Q: A glutamate on a helix of this Moraxella plasmid stabilization protein is held by several residues of an antibody Fv at once. The target sequence is: MYTIEFDPDYEQELEFILTGIVLDYTVAYAEKIVAIIDDTIQTLKHQPKLFAIYADVPMYRKFLIDGKYAIFYIANDDAKTVRIVHIFPAVRDLPYLLQ
The starting Fv is: VH: QVQLPESGPRLVKPSETLSLTCSVSGEPIFLYFTYWTWIRQHPGKGLEWIGNIHLVEKPSYSPSLKTRLTISIDTSKNQFYLRLNSATAADTAVYYCARGKQLTRFRSGPRTEGQVWGQGTTVTVSS VL: DIVMTQSPLSLPVTPGEPASISCRSSQSLLDSDGFNLLDWYLQKPGQSPQLLIYLASNRASGVPDRFSGSGSGTYFTLKISRVEAEDVGVYYCMQRLEDPHTFGQGTKVEIK

Here is the predicted structure of the unmutated complex.
Amino acid sequence: MYTIEFDPDYEQELEFILTGIVLDYTVAYAEKIVAIIDDTIQTLKHQPKLFAIYADVPMYRKFLIDGKYAIFYIANDDAKTVRIVHIFPAVRDLPYLLQ
Amino acid sequence: QVQLPESGPRLVKPSETLSLTCSVSGEPIFLYFTYWTWIRQHPGKGLEWIGNIHLVEKPSYSPSLKTRLTISIDTSKNQFYLRLNSATAADTAVYYCARGKQLTRFRSGPRTEGQVWGQGTTVTVSS
Amino acid sequence: DIVMTQSPLSLPVTPGEPASISCRSSQSLLDSDGFNLLDWYLQKPGQSPQLLIYLASNRASGVPDRFSGSGSGTYFTLKISRVEAEDVGVYYCMQRLEDPHTFGQGTKVEIK
């Protein structure tokens, strides 16, 4: 079972995304996004390589939340860790945002 | 680095409203995981939590102050406020504002550090 | 309300020696994810409280490694391995598991 780690960038990005959802949509939708993220991260503890390597930045693996947000992570087999590094809206220019 | 200077009148007459402002810099005040808190310390005594305000939940108030207490936010000024009605000498204290992070709605996320405090402002309630 | 009880309330120390402060809560401070929602603060003379330890055992940024926190559930300890003169002040534990957030009475650490 892998240990989950979170980058400070991810925490800040997640907070801004959820804040934006509450302002522009609903608290209920923000809670849905949180629940999907929680479930997916629990799965990564046992299946750290479930999602494909991101071809444009191959150190990362990527998955989508509700088709609208991209989460990037690194699986480290030696350390037995999954490091969650970024979350962005699933829009064009993701390689630029990953710089 | 977030900074939280408190401001307001240093002298308040009994029965009047004690009003304080916390001016937040270094981050936006309207954030999903962040709660904004008032705490006070009576002369020569320990710390007392007054209440907090959060983006997605109703304000939470100390039961002993709840009937006189309002905490509010102005996102355009990046400020939050304390109003304590019907002030008495027992409300004389140093008042602190603070910022904390709470992830009760996000069980898999990181746990944040505890509170970051302002420098405090002394309010005296006296004739 | 969760009652927080600190011991001792006064702790005279000699520089270079260890110090230990305990904090007991009237109910468990473990959340549903297994984190202890207990923080330690130091209020140096004339200053506002500053964070030392969060979630029972994590040192805040810039806090020397001579400070450590331990414990779980209802009993927590703050230890200073080698007290320095700058460590004087009042130490508080605080729970943030439920509202109202509550503090221990404080432990005054002073040089004897």
């Amino acid at each position: 079972m892998y240990t989950i780690e979170f980058d400070p960038d991810y925490e800040q990005e997640l907070e801004f995304i959820l804040t934006g959802i509450v302002l522009d949509y609903t608290v209920a939708y923000a809670e849905k996004i949180v629940a999907i993220i929680d479930d997916t991260i629990q799965t990564l503890k046992h299946q750290p390589k479930l999602f494909a390597i991101y071809a444009d930045v191959p150190m990362y693996r990527k998955f989508l939340i509700d088709g609208k947000y991209a989460i990037f992570y690194i699986a480290n087999d030696d350390a037995k860790t999954v490091r969650i590094v970024h979350i962005f809206p699933a829009v064009r220019d993701l390689p630029y945002l990953l710089q | 680095q977030v900074q939280l200077p408190e401001s307001g009148p240093r002298l308040v007459k009994p029965s009047e409203t004690l009003s304080l402002t916390c001016s937040v810099s270094g981050e936006p005040i309207f954030l999903y995981f962040t709660y904004w808190t008032w705490i006070r310390q009576h002369p020569g005594k320990g710390l007392e939590w007054i209440g907090n305000i959060h983006l997605v939940e109703k304000p939470s108030y100390s039961p002993s102050l709840k009937t006189r207490l309002t905490i509010s936010i102005d996102t355009s000024k990046n400020q939050f406020y304390l109003r304590l009605n019907s002030a008495t000498a027992a409300d004389t204290a140093v008042y602190y504002c603070a910022r904390g992070k709470q992830l009760t709605r996000f069980r898999s996320g990181p746990r944040t550090e505890g509170q970051v405090w302002g420098q405090g402002t002394t309010v005296t309630v006296s004739s | 309300d969760i009652v927080m009880t600190q011991s001792p309330l006064s702790l005279p120390v000699t520089p270079g020696e260890p110090a230990s402060i305990s904090c007991r809560s009237s109910q468990s401070l473990l959340d549903s994810d297994g984190f202890n929602l207990l923080d330690w603060y130091l209020q140096k003379p004339g200053q506002s409280p500053q964070l030392l330890i969060y979630l029972a055992s994590n040192r805040a940024s810039g806090v020397p490694d001579r400070f450590s926190g331990s414990g779980s559930g209802t009993y927590f300890t703050l230890k200073i391995s080698r007290v320095e003169a700058e460590d004087v002040g009042v130490y508080y534990c605080m729970q943030r598991l439920e509202d109202p957030h509550t503090f221990g009475q404080g432990t005054k650490v002073e040089i004897k």
How do they meet?

A: All structures and binding effects here are computed, not measured. H: and L: mark the antibody's heavy and light chains, each numbered sequentially; unprefixed residues are the target's. That glutamate, E15, hydrogen-bonds to H:F33 and H:T34 and forms a salt bridge with H:K101. CDR-H1 and CDR-H2 cover the nearby helical surface, while CDR-H3 reaches V34, I37 and D38.

Q: With this design as the baseline, is H:R105P+H:F106L a stronger or weaker binder?

A: Neither; it is predicted to be about on par. In CDR-H3, proline trades the E31 salt bridge for packing on V34. Leucine keeps the phenylalanine's contacts with V34 and D38 but not L14 or I37. The lost contacts seem dispensable or compensated.

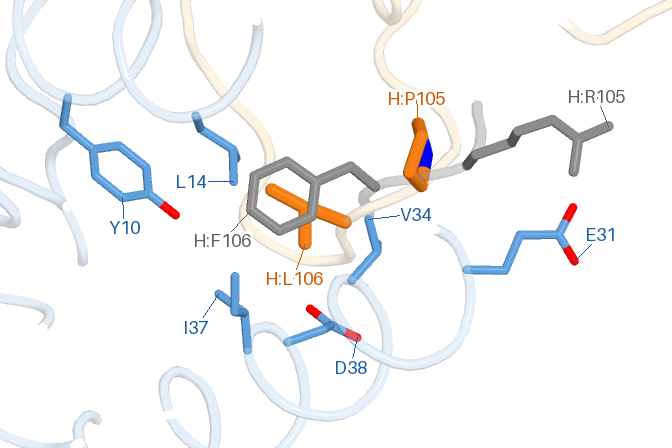
H:R105P+H:F106L near L14, E31, V34 and I37, with old side chains gray, new ones orange and target residues blue. Only one of the repeated predictions is pictured each time, with dashes for its possible hydrogen bonds; the text follows the consensus of the predictions, so the two can differ.

Q: Which binds more tightly, H:L31K+H:R107Y or the baseline?

A: The baseline, by a wide predicted margin. In CDR-H1, lysine gains a salt bridge to E15 but gives up leucine's packing on F16. Tyrosine lies against L14, without the arginine's backbone hydrogen bond to D38. H:T34 also loses its backbone bond to E15, so the new charge pair apparently cannot offset the disruption.

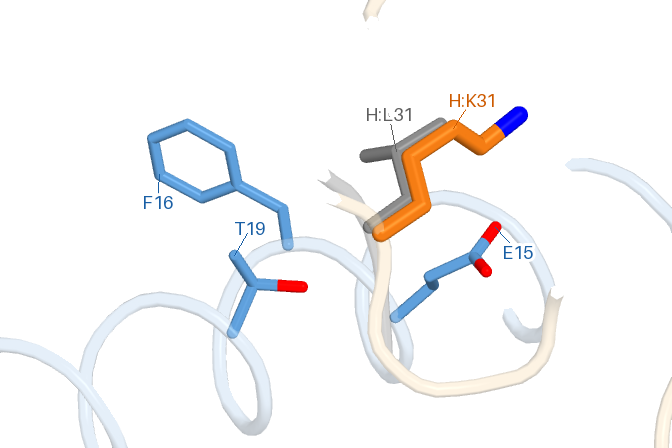
H:L31K with E15, F16 and T19.

Q: Is H:F33L+H:S108G tolerated without loss of affinity?

A: No, predicted affinity falls sharply. Leucine retains E15 and L18 but falls short of L14, which the ring reached. Glycine loses the serine's hydrogen bonds to D38 and Q42 and its packing on I41. Either substitution could be responsible.

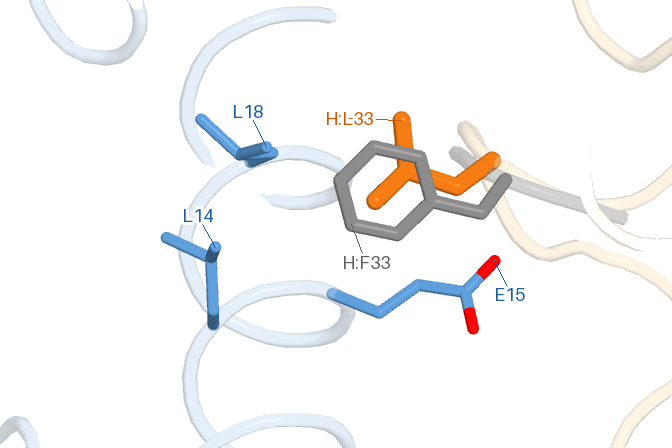
H:F33L with L14, E15 and L18.

Q: How would H:F106Y+H:S108P change the interaction?

A: It likely wouldn't, according to the prediction. Tyrosine leaves the patch around V34 for F6, and proline only grazes L14. The serine's hydrogen bonds disappear, as do the H:R105 salt bridge and the H:R107 backbone bond. The contacts don't explain why so much change costs so little.

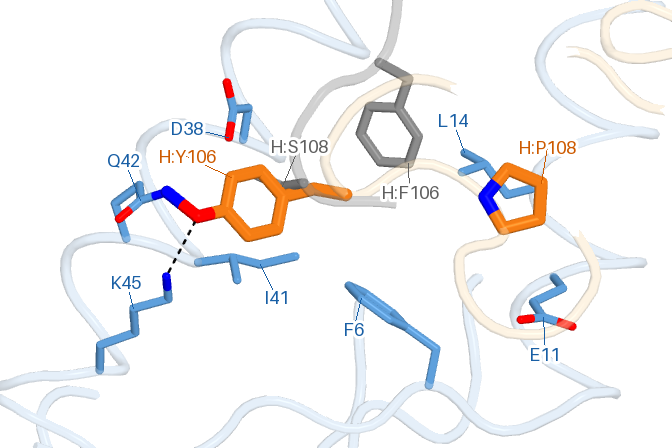
H:F106Y+H:S108P near F6, L14, D38 and Q42, with the old binder laid onto the new pose.

Q: Does H:F33S+H:T34H increase binding, decrease it or leave it unchanged?

A: Predicted binding is greatly decreased. The antibody adopts a different pose, with serine hydrogen-bonding to D39 and histidine making no consistent contact. Both original residues held E15, and the phenylalanine also covered L14 and L18, which suggests that together they help position the antibody.

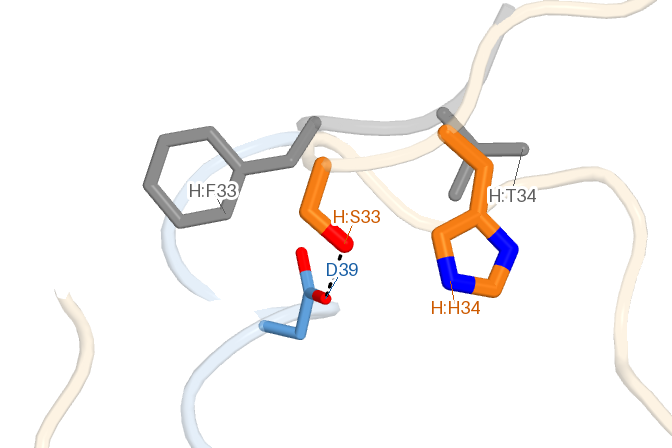
H:F33S+H:T34H and D39, with the old binder laid onto the new pose.

Q: Does H:F106M+L:D31H leave binding unchanged?

A: No, predicted binding goes up, and this becomes the baseline. Methionine packs against L14, V34 and I37, as phenylalanine did, though not D38. Its flexible, nonpolar chain may fit that patch better. Position L:31 in CDR-L1 has no stable target contact either way, but an indirect contribution cannot be excluded.

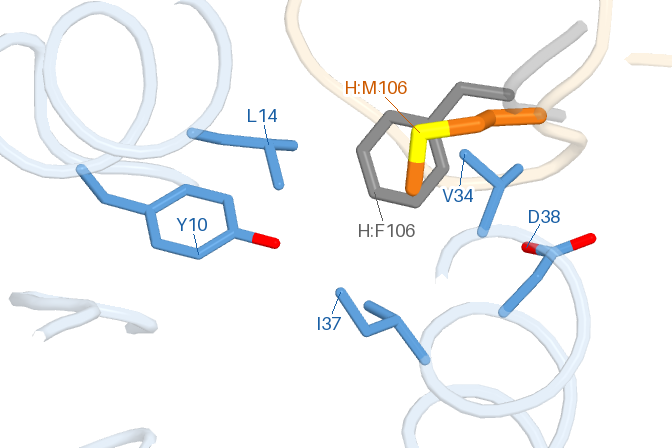
H:F106M with L14, V34, I37 and D38.

Q: Is H:R105G+L:H101F stronger or weaker than this new baseline?

A: Neither; the two are modelled as about equal. Glycine loses the E31 salt bridge and merely brushes V34 and D38, while position L:101 in CDR-L3 stays off the target. H:M106 loses L14, but H:R107 gains Q42 and H:S108 bonds to K45. Again, the E31 bridge looks replaceable.

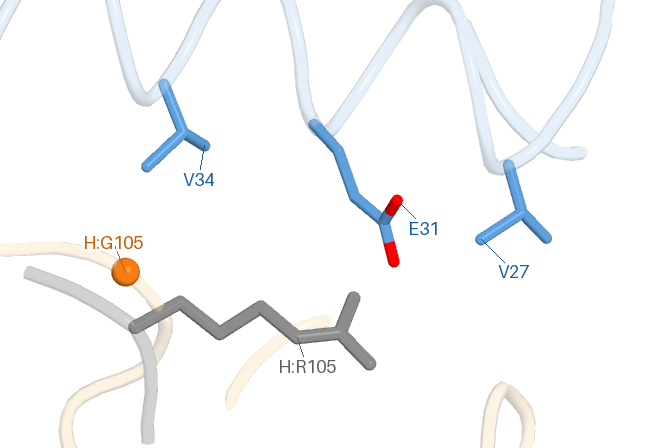
H:R105G with V27, E31 and V34.

Q: Between H:K101Y+H:M106F+H:R107I and the baseline, which binds more tightly?

A: The baseline is predicted to, by far. Uncharged tyrosine cannot reproduce lysine's salt bridge to E15. Isoleucine keeps the backbone bond to D38 but loses the bridge that H:R107 makes to D39 in this baseline. Phenylalanine reaches V34 but not L14 or I37. Removing two positive charges from an acidic surface plausibly contributes.

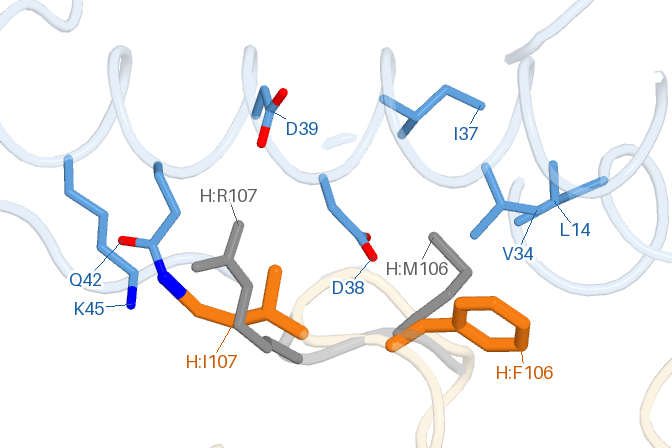
H:M106F+H:R107I with L14, V34, I37, D38 and D39.

Q: Can the antibody take H:F33L+H:V56T without losing affinity?

A: No, the computed loss is large. Leucine again misses L14. In CDR-H2, threonine keeps valine's contacts with V22 and V27, though it brings a hydroxyl to nonpolar neighbors. Two large losses with H:F33L point toward a need for the ring, but neither trial isolates it.

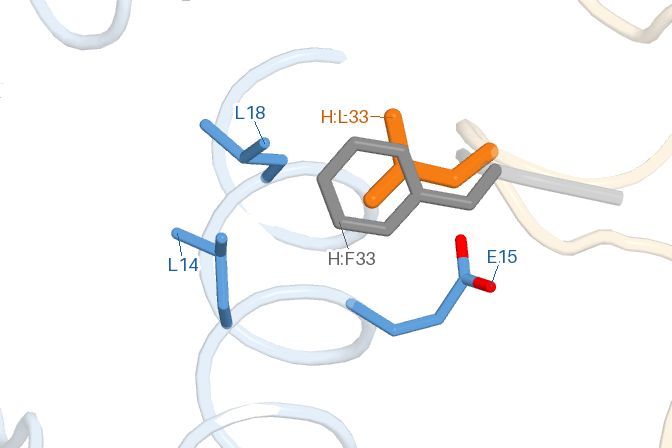
H:F33L with L14, E15 and L18.

Q: What would H:L31I+H:Y32I do to the interaction?

A: It is expected to weaken it severely. No reliable pose emerges, so the new contacts are unknown. In the baseline, H:L31 rests on E15 and F16, while H:Y32 spans L18, T19, V22, A30 and V34. A shorter, beta-branched isoleucine probably cannot cover that much surface.

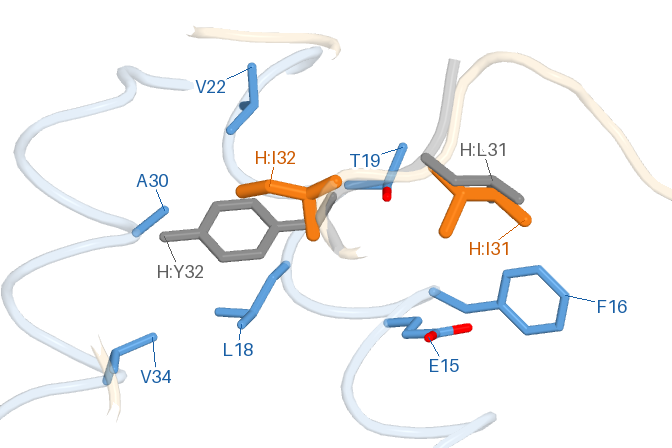
H:L31I+H:Y32I with E15, F16, L18, T19 and V22.

Q: How would you classify the effect of H:Y32R+H:F33K on binding?

A: As a large predicted decrease, again without a trustworthy pose. The original rings cover L14, L18 and V22, among others. Although the target has acidic residues nearby, charged chains are probably poor replacements on this nonpolar stretch.

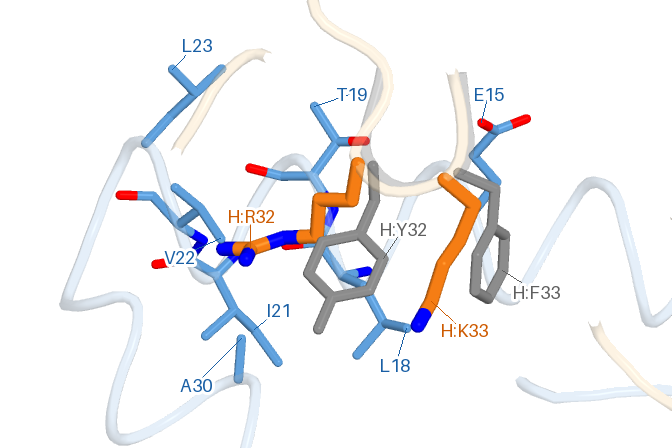
H:Y32R+H:F33K near E15, L18, T19 and V22, with the variant laid onto the earlier design's pose.

Q: Is binding unchanged by H:K101R+H:R105P+H:G109Y?

A: No, modelled binding goes down. Arginine preserves the E15 salt bridge, proline loses the one to E31, and tyrosine, in place of a glycine that skimmed F6, only skims F6 and L14. H:M106 and H:P110 lose L14, and H:R111 loses its backbone bond to E11. Since H:R105P appeared earlier in a neutral trial, the other substitutions may be what unsettles the loop.

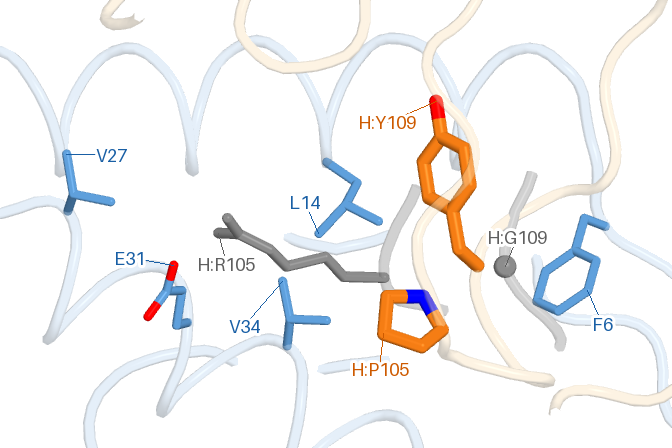
H:R105P+H:G109Y with F6, L14, E31 and V34.

Q: Is H:L31S+H:R111I a stronger or weaker binder than the baseline?

A: Weaker, in the prediction. Serine hydrogen-bonds to E15 but lacks leucine's packing on E15 and F16. Isoleucine loses the backbone bond to E11, and H:T34 loses its own to E15. As with lysine at H:31, a new polar link to E15 seems to come at the expense of existing contacts.

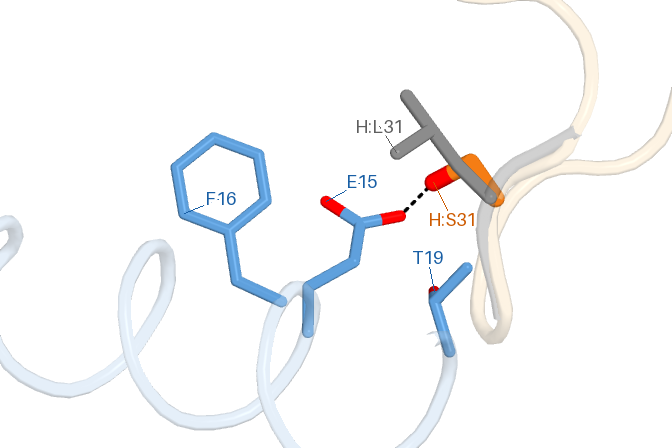
H:L31S with E15, F16 and T19.

Q: Compare H:T34G+H:V56T+H:R107E with the baseline: which binds more tightly?

A: The baseline is heavily favored in the prediction. The variant has no dependable pose, so any explanation is inference. Glycine removes a hydroxyl that bonded to E15, threonine adds polarity beside V22 and V27, and glutamate puts negative charge where arginine met D38 and D39.

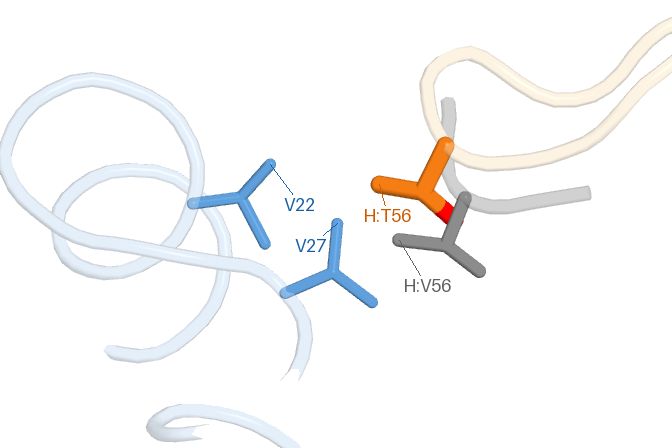
H:V56T near V22 and V27, with the variant laid onto the earlier design's pose.

Q: Is affinity preserved with H:F33Y+H:R107W+H:S108H?

A: No, much of the predicted affinity is lost. Tyrosine keeps all the phenylalanine's contacts. Tryptophan retains the backbone bond to D38 and packs on Q42, but gives up the D39 salt bridge. Histidine swaps serine's hydrogen bonds for packing on F6 and D38. The contacts implicate CDR-H3, though they don't clear the added hydroxyl at H:33.

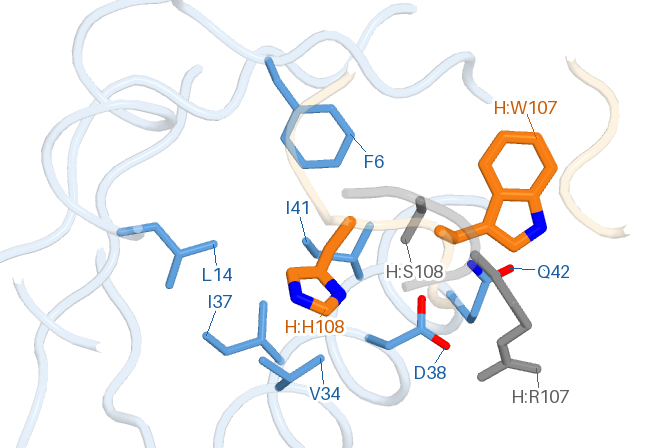
H:R107W+H:S108H with F6, D38 and Q42.

Q: How would H:F30L+L:D33N+L:F35Y alter the interaction?

A: It is predicted to strengthen it, so this becomes the baseline. Phenylalanine packed on L23, whereas leucine only lightly meets T19 and L23. Neither CDR-L1 position contacts the target steadily, before or after. H:P110 gains packing on F6, but the contacts offer no clear explanation, and no single substitution can take the credit.

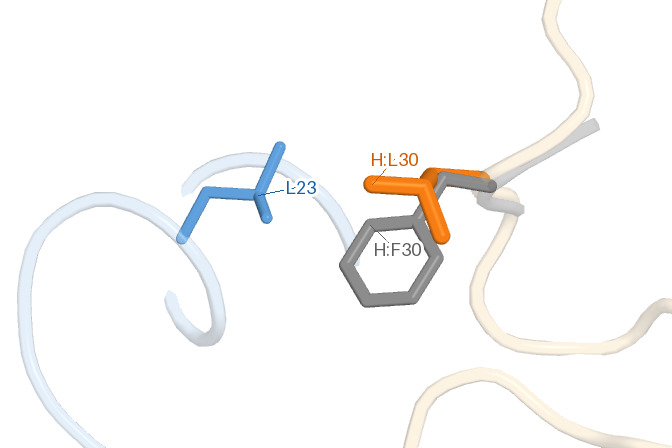
H:F30L beside L23.

Q: Is binding increased, decreased or unchanged with H:L31H+H:L55R?

A: Decreased, and steeply, in the model. Histidine bonds to E15 and packs on E15 and T19, but loses F16. In CDR-H2, arginine keeps V22 but loses T19. H:Y32 shifts its packing from T19 and V22 toward E31, and H:F33 loses its backbone bond to E15. The polar replacements appear to dislodge CDR-H1.

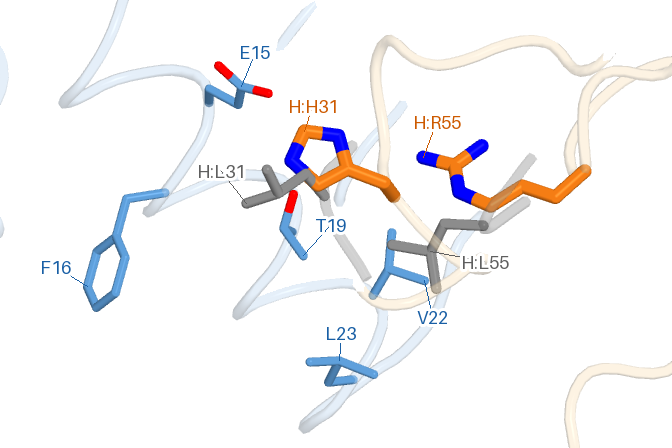
H:L31H+H:L55R with E15, F16, T19 and V22.

Q: Which design comes out best overall?

A: The one carrying H:F30L+H:F106M+L:D31H+L:D33N+L:F35Y, which has a confidently modelled interface and is predicted to bind better than the start. Its sequence is: VH: QVQLPESGPRLVKPSETLSLTCSVSGEPILLYFTYWTWIRQHPGKGLEWIGNIHLVEKPSYSPSLKTRLTISIDTSKNQFYLRLNSATAADTAVYYCARGKQLTRMRSGPRTEGQVWGQGTTVTVSS VL: DIVMTQSPLSLPVTPGEPASISCRSSQSLLHSNGYNLLDWYLQKPGQSPQLLIYLASNRASGVPDRFSGSGSGTYFTLKISRVEAEDVGVYYCMQRLEDPHTFGQGTKVEIK

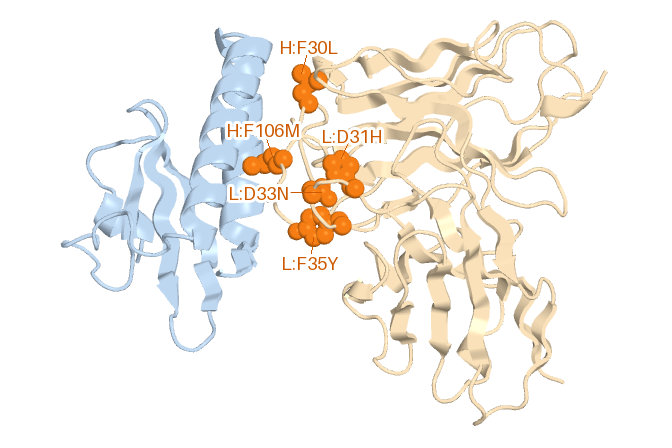
The final complex, with the target pale blue, the binder pale orange and side chains that differ from the start as orange spheres.

Q: What does this target want from a binder?

A: The predictions favor an intact CDR-H1 core: leucine at H:31 against F16, the rings of H:Y32 and H:F33 over L14, L18 and V22, and H:T34 bonding to E15, with H:K101 supplying a positive charge. Nonpolar H:L55 and H:V56 suit the area around V22. In CDR-H3, they favor methionine at H:106 on L14, V34 and I37, and arginine at H:107 beside D38 and D39. The E31 salt bridge from H:105 looks optional, and evidence at H:108 is mixed. Both improvements also remove an aspartate from CDR-L1, which might suit this acidic target.

The predictions argue against polar replacements at H:31, losing the CDR-H1 rings, and removing or reversing the charge at H:107. Because substitutions always come in groups, these preferences are inferences, but they share a lesson: an extra polar contact does not appear to repay disturbing the packing and backbone bonds around E15.